Mutations in a minibinder designed against ribosomal protein uL23

The target was large ribosomal subunit protein uL23, or possibly one domain of it, from an unclassified Candidatus Melainabacteria organism.

Target sequence: MAKNISDIIIKPLITEKSTALSQFNKYTFEVAKDASKSAIKNAFEVIFPDRKIKGIQTIKIKGHRRRTKAGYKLPIDSKKAVLTIEGPRIEYFPEVS

Starting binder sequence: PSREAVRRILRLLRERMRRRLGPNYRVFRREFERAIERGVSAEEAIRFLREVARRVRRIAPEASAYVEMQIRMAEEALQ

All structures and binding outcomes described here were computed by structure prediction, and none was measured.

1. The mutant p.Arg16Lys, p.Met73Arg was predicted to destabilize the complex relative to the starting design. Binder Arg16, in helix 1, had formed a salt bridge with target Glu91, hydrogen-bonded to the Tyr92 backbone and rested against Phe93. Binder Met73, in helix 4, had contacted target Pro12, Tyr92 and Phe93. The mutant could not be placed reliably. Lysine may lack arginine's reach, and a charge may suit the nonpolar site of Met73 poorly.

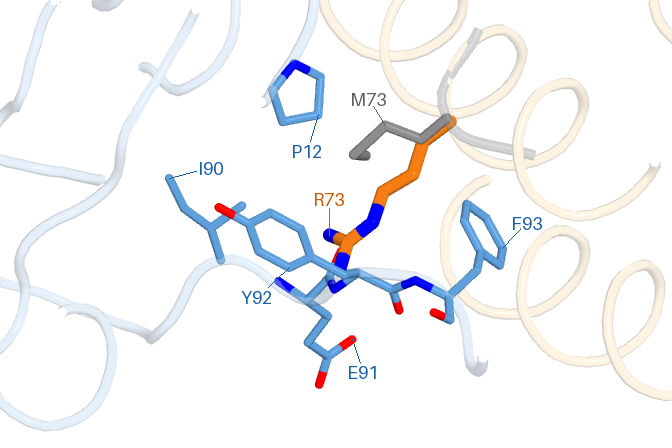
Mutation p.Met73Arg, overlaid on the earlier pose near target Pro12, Tyr92 and Phe93, with the old side chain gray, the new one orange and target residues blue. The close-ups each come from a single predicted structure, whose polar contacts are dashed; the discussion ignores those that don't recur across predictions.

2. With p.Glu68Asp and p.Glu76Asp, both in helix 4, computed binding went up. The glutamates had only grazed the target, whereas Asp68 hydrogen-bonded to target Ser6 and Asp76 formed a salt bridge with target Lys11. The shorter side chains probably positioned their carboxylates better. Both mutations were carried forward in what became the best design so far.

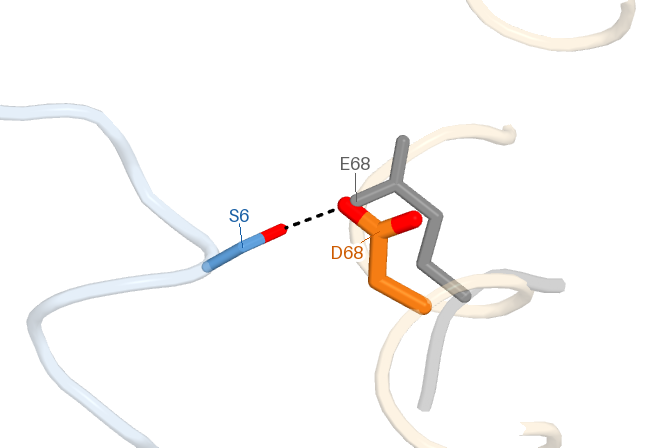
Mutation p.Glu68Asp beside target Ser6.

3. Introducing p.Arg19Ala and p.Arg20Phe into helix 1 sharply decreased predicted affinity against the best design so far. Arg19 had paired with target Glu91, and Arg20 had hydrogen-bonded to the backbone of target Val46 and Ile47. Neither new side chain can make such polar contacts, which may explain why no dependable binding mode emerged.

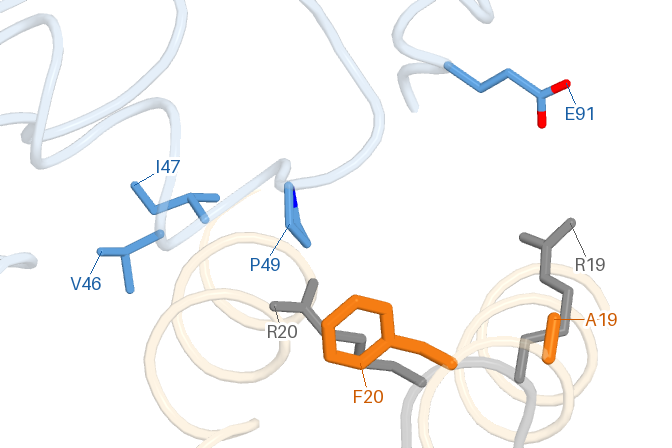
Mutations p.Arg20Phe and p.Arg19Ala with target Val46, Ile47, Pro49 and Glu91.

4. The pair p.Arg16Gln, p.Gln70Gly was computed to be strongly unfavorable. Neutral Gln16 still touched target Glu91 but lost the salt bridge and the backbone hydrogen bond. In helix 4, Gln70 had only brushed target Phe93, while the Gly70 backbone hydrogen-bonded to target Tyr92. The binder shifted, and its Ala5 and Ile9 lost contact with target Val96. Glycine may also have loosened the helix.

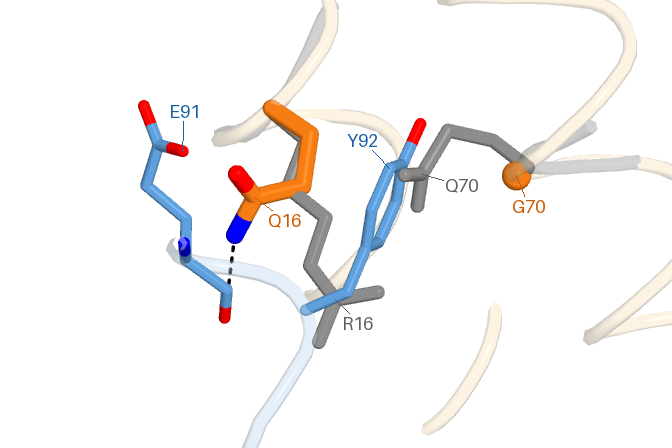
Mutations p.Arg16Gln and p.Gln70Gly near target Glu91 and Tyr92, with the old binder overlaid on the new pose.

5. Computed binding went down with p.Arg72Lys and p.Asp76Val in helix 4. Arg72 had hydrogen-bonded to the backbone of target Ser6 and Ile10 and formed a salt bridge with Asp7, but Lys72 scarcely reached the target. Val76 could not pair with target Lys11, and binder Asp68 also lost its hold on target Ser6. Much of this helix's polar anchoring thus disappeared.

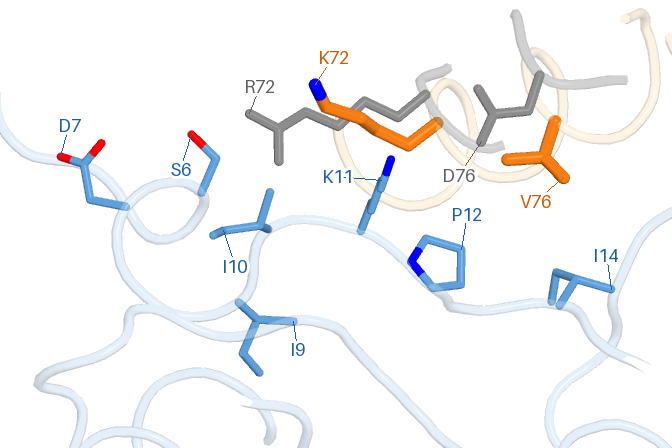
Mutations p.Arg72Lys and p.Asp76Val near target Ser6, Asp7, Ile10, Lys11 and Ile14.

6. Together, p.Leu49Phe and p.Met69Leu were predicted to stabilize the complex greatly. Position 49, in helix 3, had no persistent target contact before or after. In helix 4, Met69 had touched target Ile9, Pro12, Phe29, Ile47 and Phe48, whereas Leu69 retained only Phe48. However, binder Arg16 and Arg72 gained hydrogen bonds to the backbone of target Glu91 and Ile9, respectively, and binder Met73 met target Tyr92. The helices may have seated better, though neither mutation could be credited alone. This mutant became the best design so far.

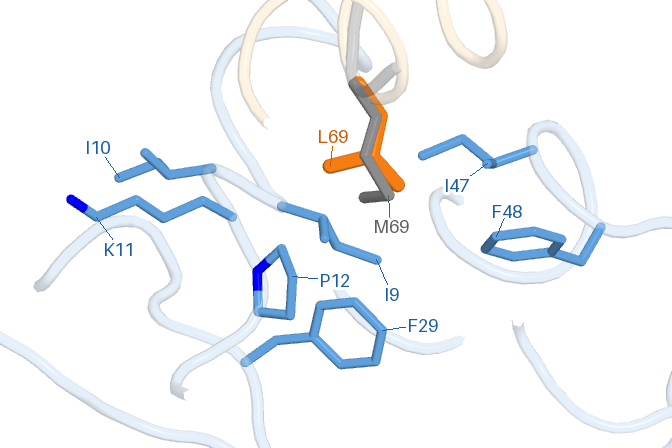
Mutation p.Met69Leu among target Ile9, Pro12, Phe29, Ile47 and Phe48.

7. Predicted affinity decreased steeply with p.Gln70Phe and p.Ala77Val in helix 4. Both positions had only skimmed the target. Phe70 now lay against target Phe48 and Phe93, and Val77 against Val96, but binder Pro1, Ile9 and Arg16 lost packing with target Val96, Pro94 and Glu91, respectively. Added bulk on helix 4 may have disturbed the fit of helix 1.

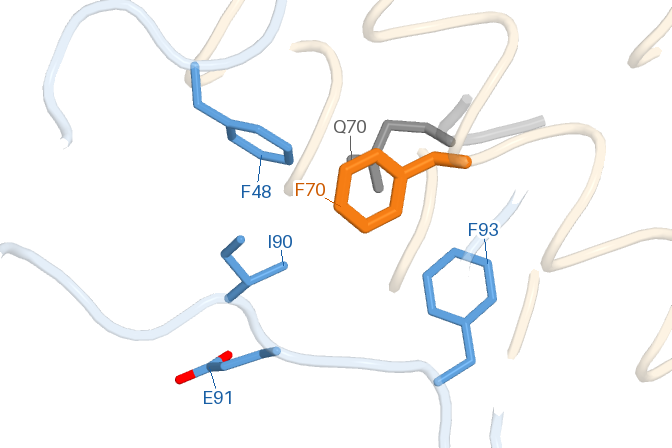
Mutation p.Gln70Phe near target Phe48 and Phe93.

8. The mutant p.Leu12Trp, p.Tyr66Asp was predicted to destabilize the complex severely. Leu12, in helix 1, had packed against target Phe93 and Pro94, and Tyr66, in helix 4, against target Ile47 and Phe48. No reliable pose was obtained. Tryptophan may have crowded the first patch, while aspartate would bring a charge to the second, which is nonpolar.

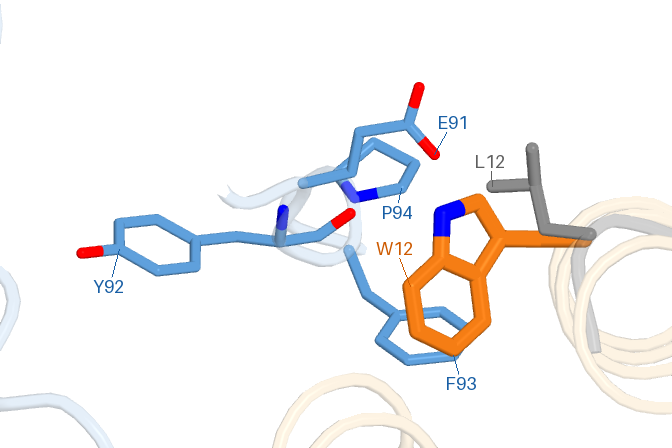
Mutation p.Leu12Trp, overlaid on the earlier pose near target Phe93 and Pro94.

9. Combining p.Pro1Gly with p.Arg72Lys was computed to be unfavorable. Pro1, in the N-terminal loop, had rested on target Val96, which glycine did not steadily contact. Lys72 lost the hydrogen bonds to the backbone of target Ser6, Ile9 and Ile10. A lysine amine probably cannot span these carbonyls as a guanidinium group can.

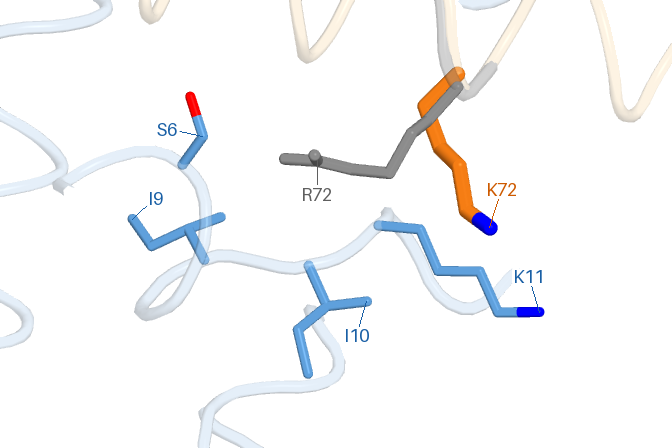
Mutation p.Arg72Lys beside target Ser6, Ile9, Ile10 and Lys11.

10. With p.Ala5Tyr and p.Leu13Met in helix 1, predicted affinity was essentially unchanged. Ala5 had touched only target Val96, while Tyr5 also reached Pro94 and Glu95 and hydrogen-bonded to the Pro94 backbone. Met13 largely gave up leucine's contact with target Phe93, and binder Pro1 and Ile9 left target Val96. Gains and losses apparently balanced, and the mutant was not retained.

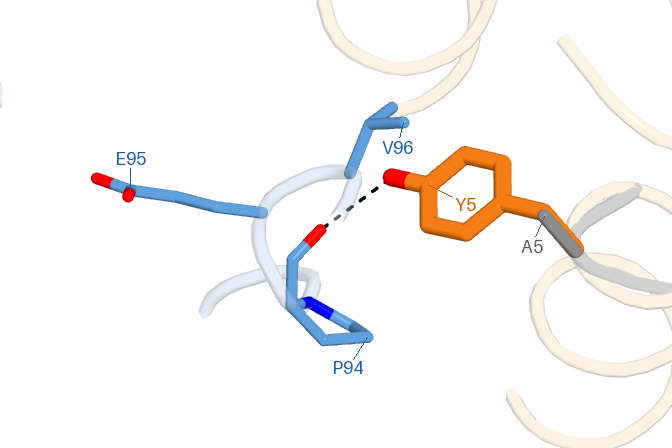
Mutation p.Ala5Tyr with target Pro94, Glu95 and Val96.

11. Computed binding went down drastically with p.Arg16His and p.Arg72Glu. The arginines had gripped the target backbone at Glu91 and Tyr92 and at Ser6, Ile9 and Ile10, respectively. The mutant's placement was uncertain. Histidine is shorter and mostly neutral, and glutamate cannot donate hydrogen bonds to carbonyls, so both anchors were probably lost.

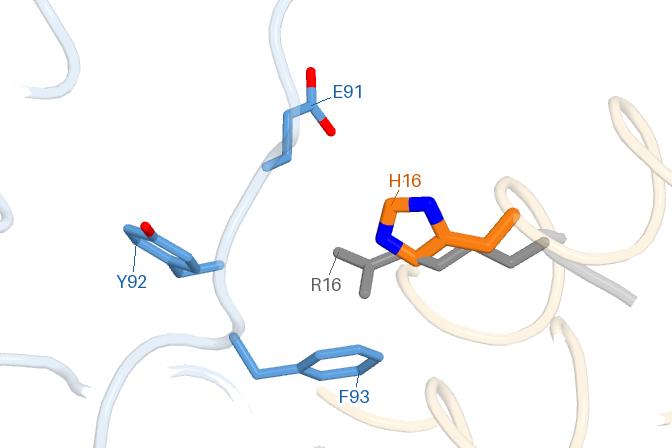
Mutation p.Arg16His near target Glu91, Tyr92 and Phe93.

12. The helix 4 pair p.Ala65Thr, p.Tyr66Phe greatly decreased predicted affinity. Ala65 had fitted against target Ile5 and Ile47, and Tyr66 against Ile47 and Phe48. The mutant had no trustworthy pose. Branched threonine may have been too large for the site; the earlier contacts showed no specific role for the tyrosine hydroxyl.

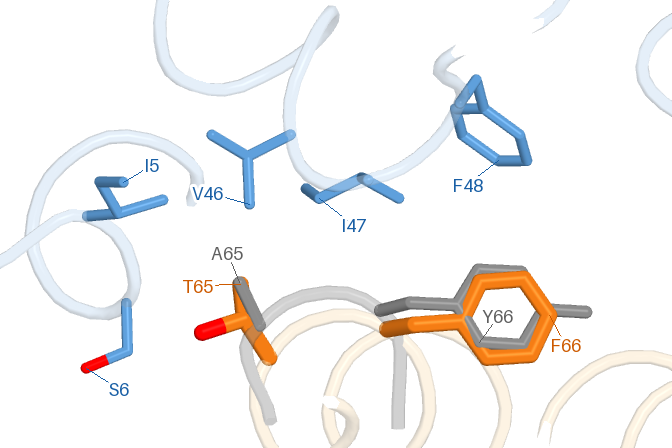
Mutations p.Ala65Thr and p.Tyr66Phe near target Ile5, Ile47 and Phe48.

13. Mutations p.Arg16Asn and p.Arg72Tyr were computed to be highly unfavorable. Again, no binding mode was well defined. Asparagine lacks the length and charge with which Arg16 engaged target Glu91, and a tyrosine hydroxyl seems a poor substitute for the hydrogen bonding of Arg72 along the target backbone.

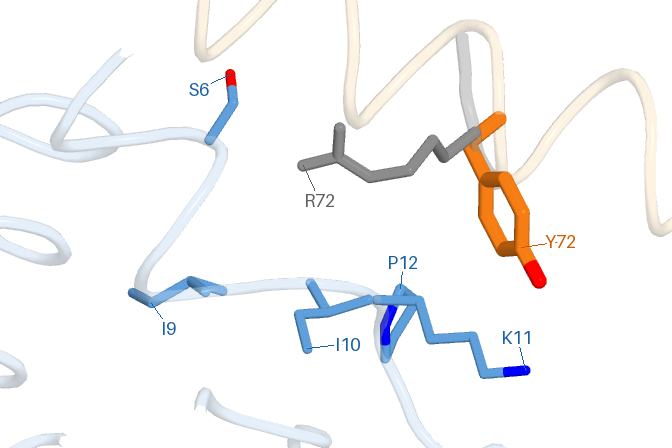
Mutation p.Arg72Tyr beside target Ser6, Ile9, Ile10 and Lys11.

14. The mutant p.Arg72Lys, p.Asp76Thr was predicted to destabilize the complex substantially. This time lysine kept the hydrogen bonds to the backbone of target Ser6 and Ile10, but lost the bond to Ile9 and the packing against Ile10. Neutral Thr76 made no steady contact, and the missing salt bridge with target Lys11 probably contributed.

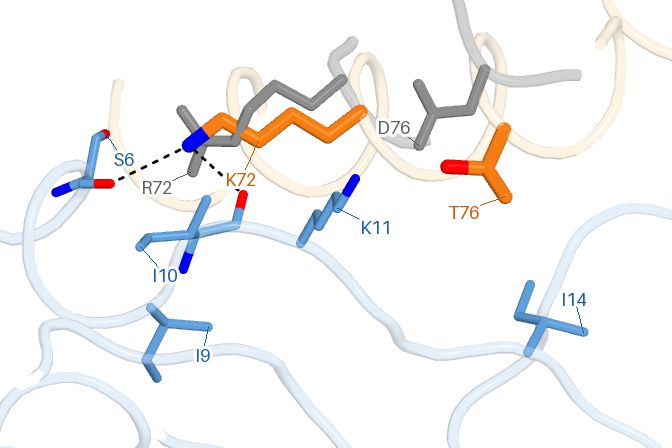
Mutations p.Arg72Lys and p.Asp76Thr near target Ser6, Ile9, Ile10 and Lys11.

15. With p.Gln70Met and p.Leu78Tyr in helix 4, computed binding went far down. Position 70 only grazed target Phe93 before and after, as position 78 did target Val96. The contacts did not explain the result.

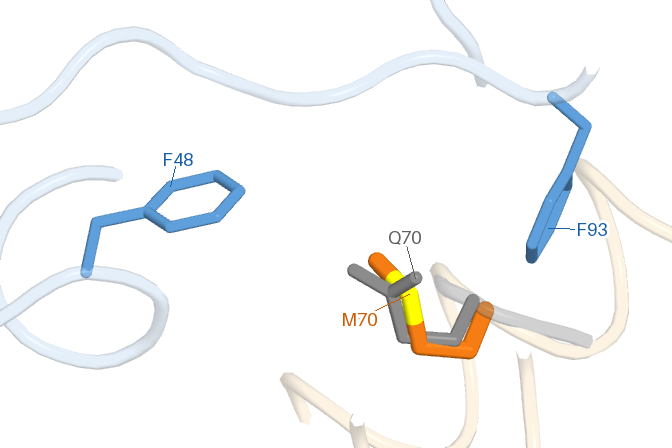
Mutation p.Gln70Met near target Phe48 and Phe93.

16. Predicted affinity decreased markedly with p.Arg16Gln and p.Asp76Ser. Gln16 made only glancing contact with target Glu91 and Phe93, and Ser76 had no lasting partner. Their predecessors' salt bridges with target Glu91 and Lys11 were gone, which probably weakened the hold of both helices.

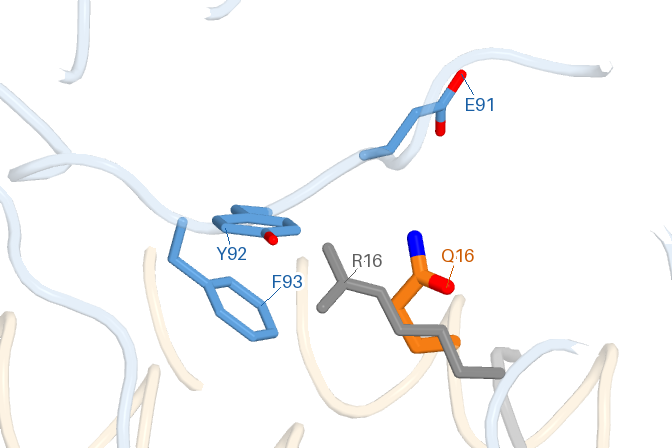
Mutation p.Arg16Gln near target Glu91, Tyr92 and Phe93.

The best design overall was mutant 6, carrying p.Leu49Phe, p.Glu68Asp, p.Met69Leu and p.Glu76Asp. Its interface was modelled with confidence, and its predicted affinity was far above that of the starting design.

Final binder sequence: PSREAVRRILRLLRERMRRRLGPNYRVFRREFERAIERGVSAEEAIRFFREVARRVRRIAPEASAYVDLQIRMAEDALQ

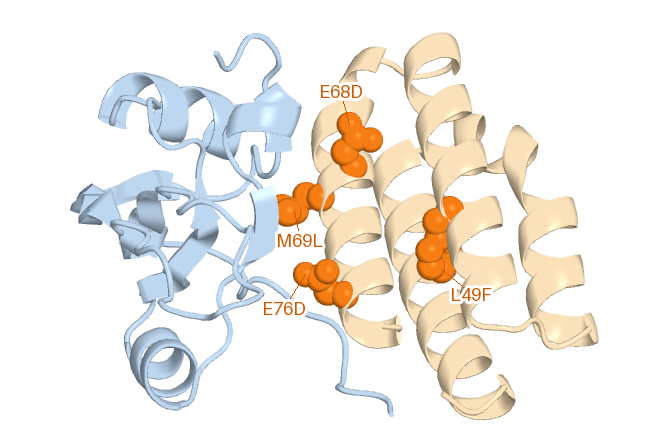
The final complex, with the target pale blue, the binder pale orange and side chains that differ from the start shown as orange spheres.

The predictions favored a hydrophobic contact surface flanked by polar anchors. Binder Pro1, Ala5, Ile9, Leu12 and Leu13 covered target Phe93, Pro94 and Val96, with Met73 and Ala74 also meeting Phe93. Small Ala65, aromatic Tyr66 and aliphatic Leu69 covered target Ile5, Ile47 and Phe48. Arginine was favored at binder positions 16 and 19 for target Glu91, and at 16, 20 and 72 for the target backbone. Short acidic side chains were favored at 68 and 76, facing target Ser6 and Lys11.

Because mutations came in pairs, individual effects remained inferences. The predictions argued against replacing these arginines, even with lysine, neutralizing Asp76, charging positions 66 or 73, enlarging 12 or 65, or altering Gln70. Position 5 appeared to have room for tyrosine, but added contact alone did not ensure better computed binding.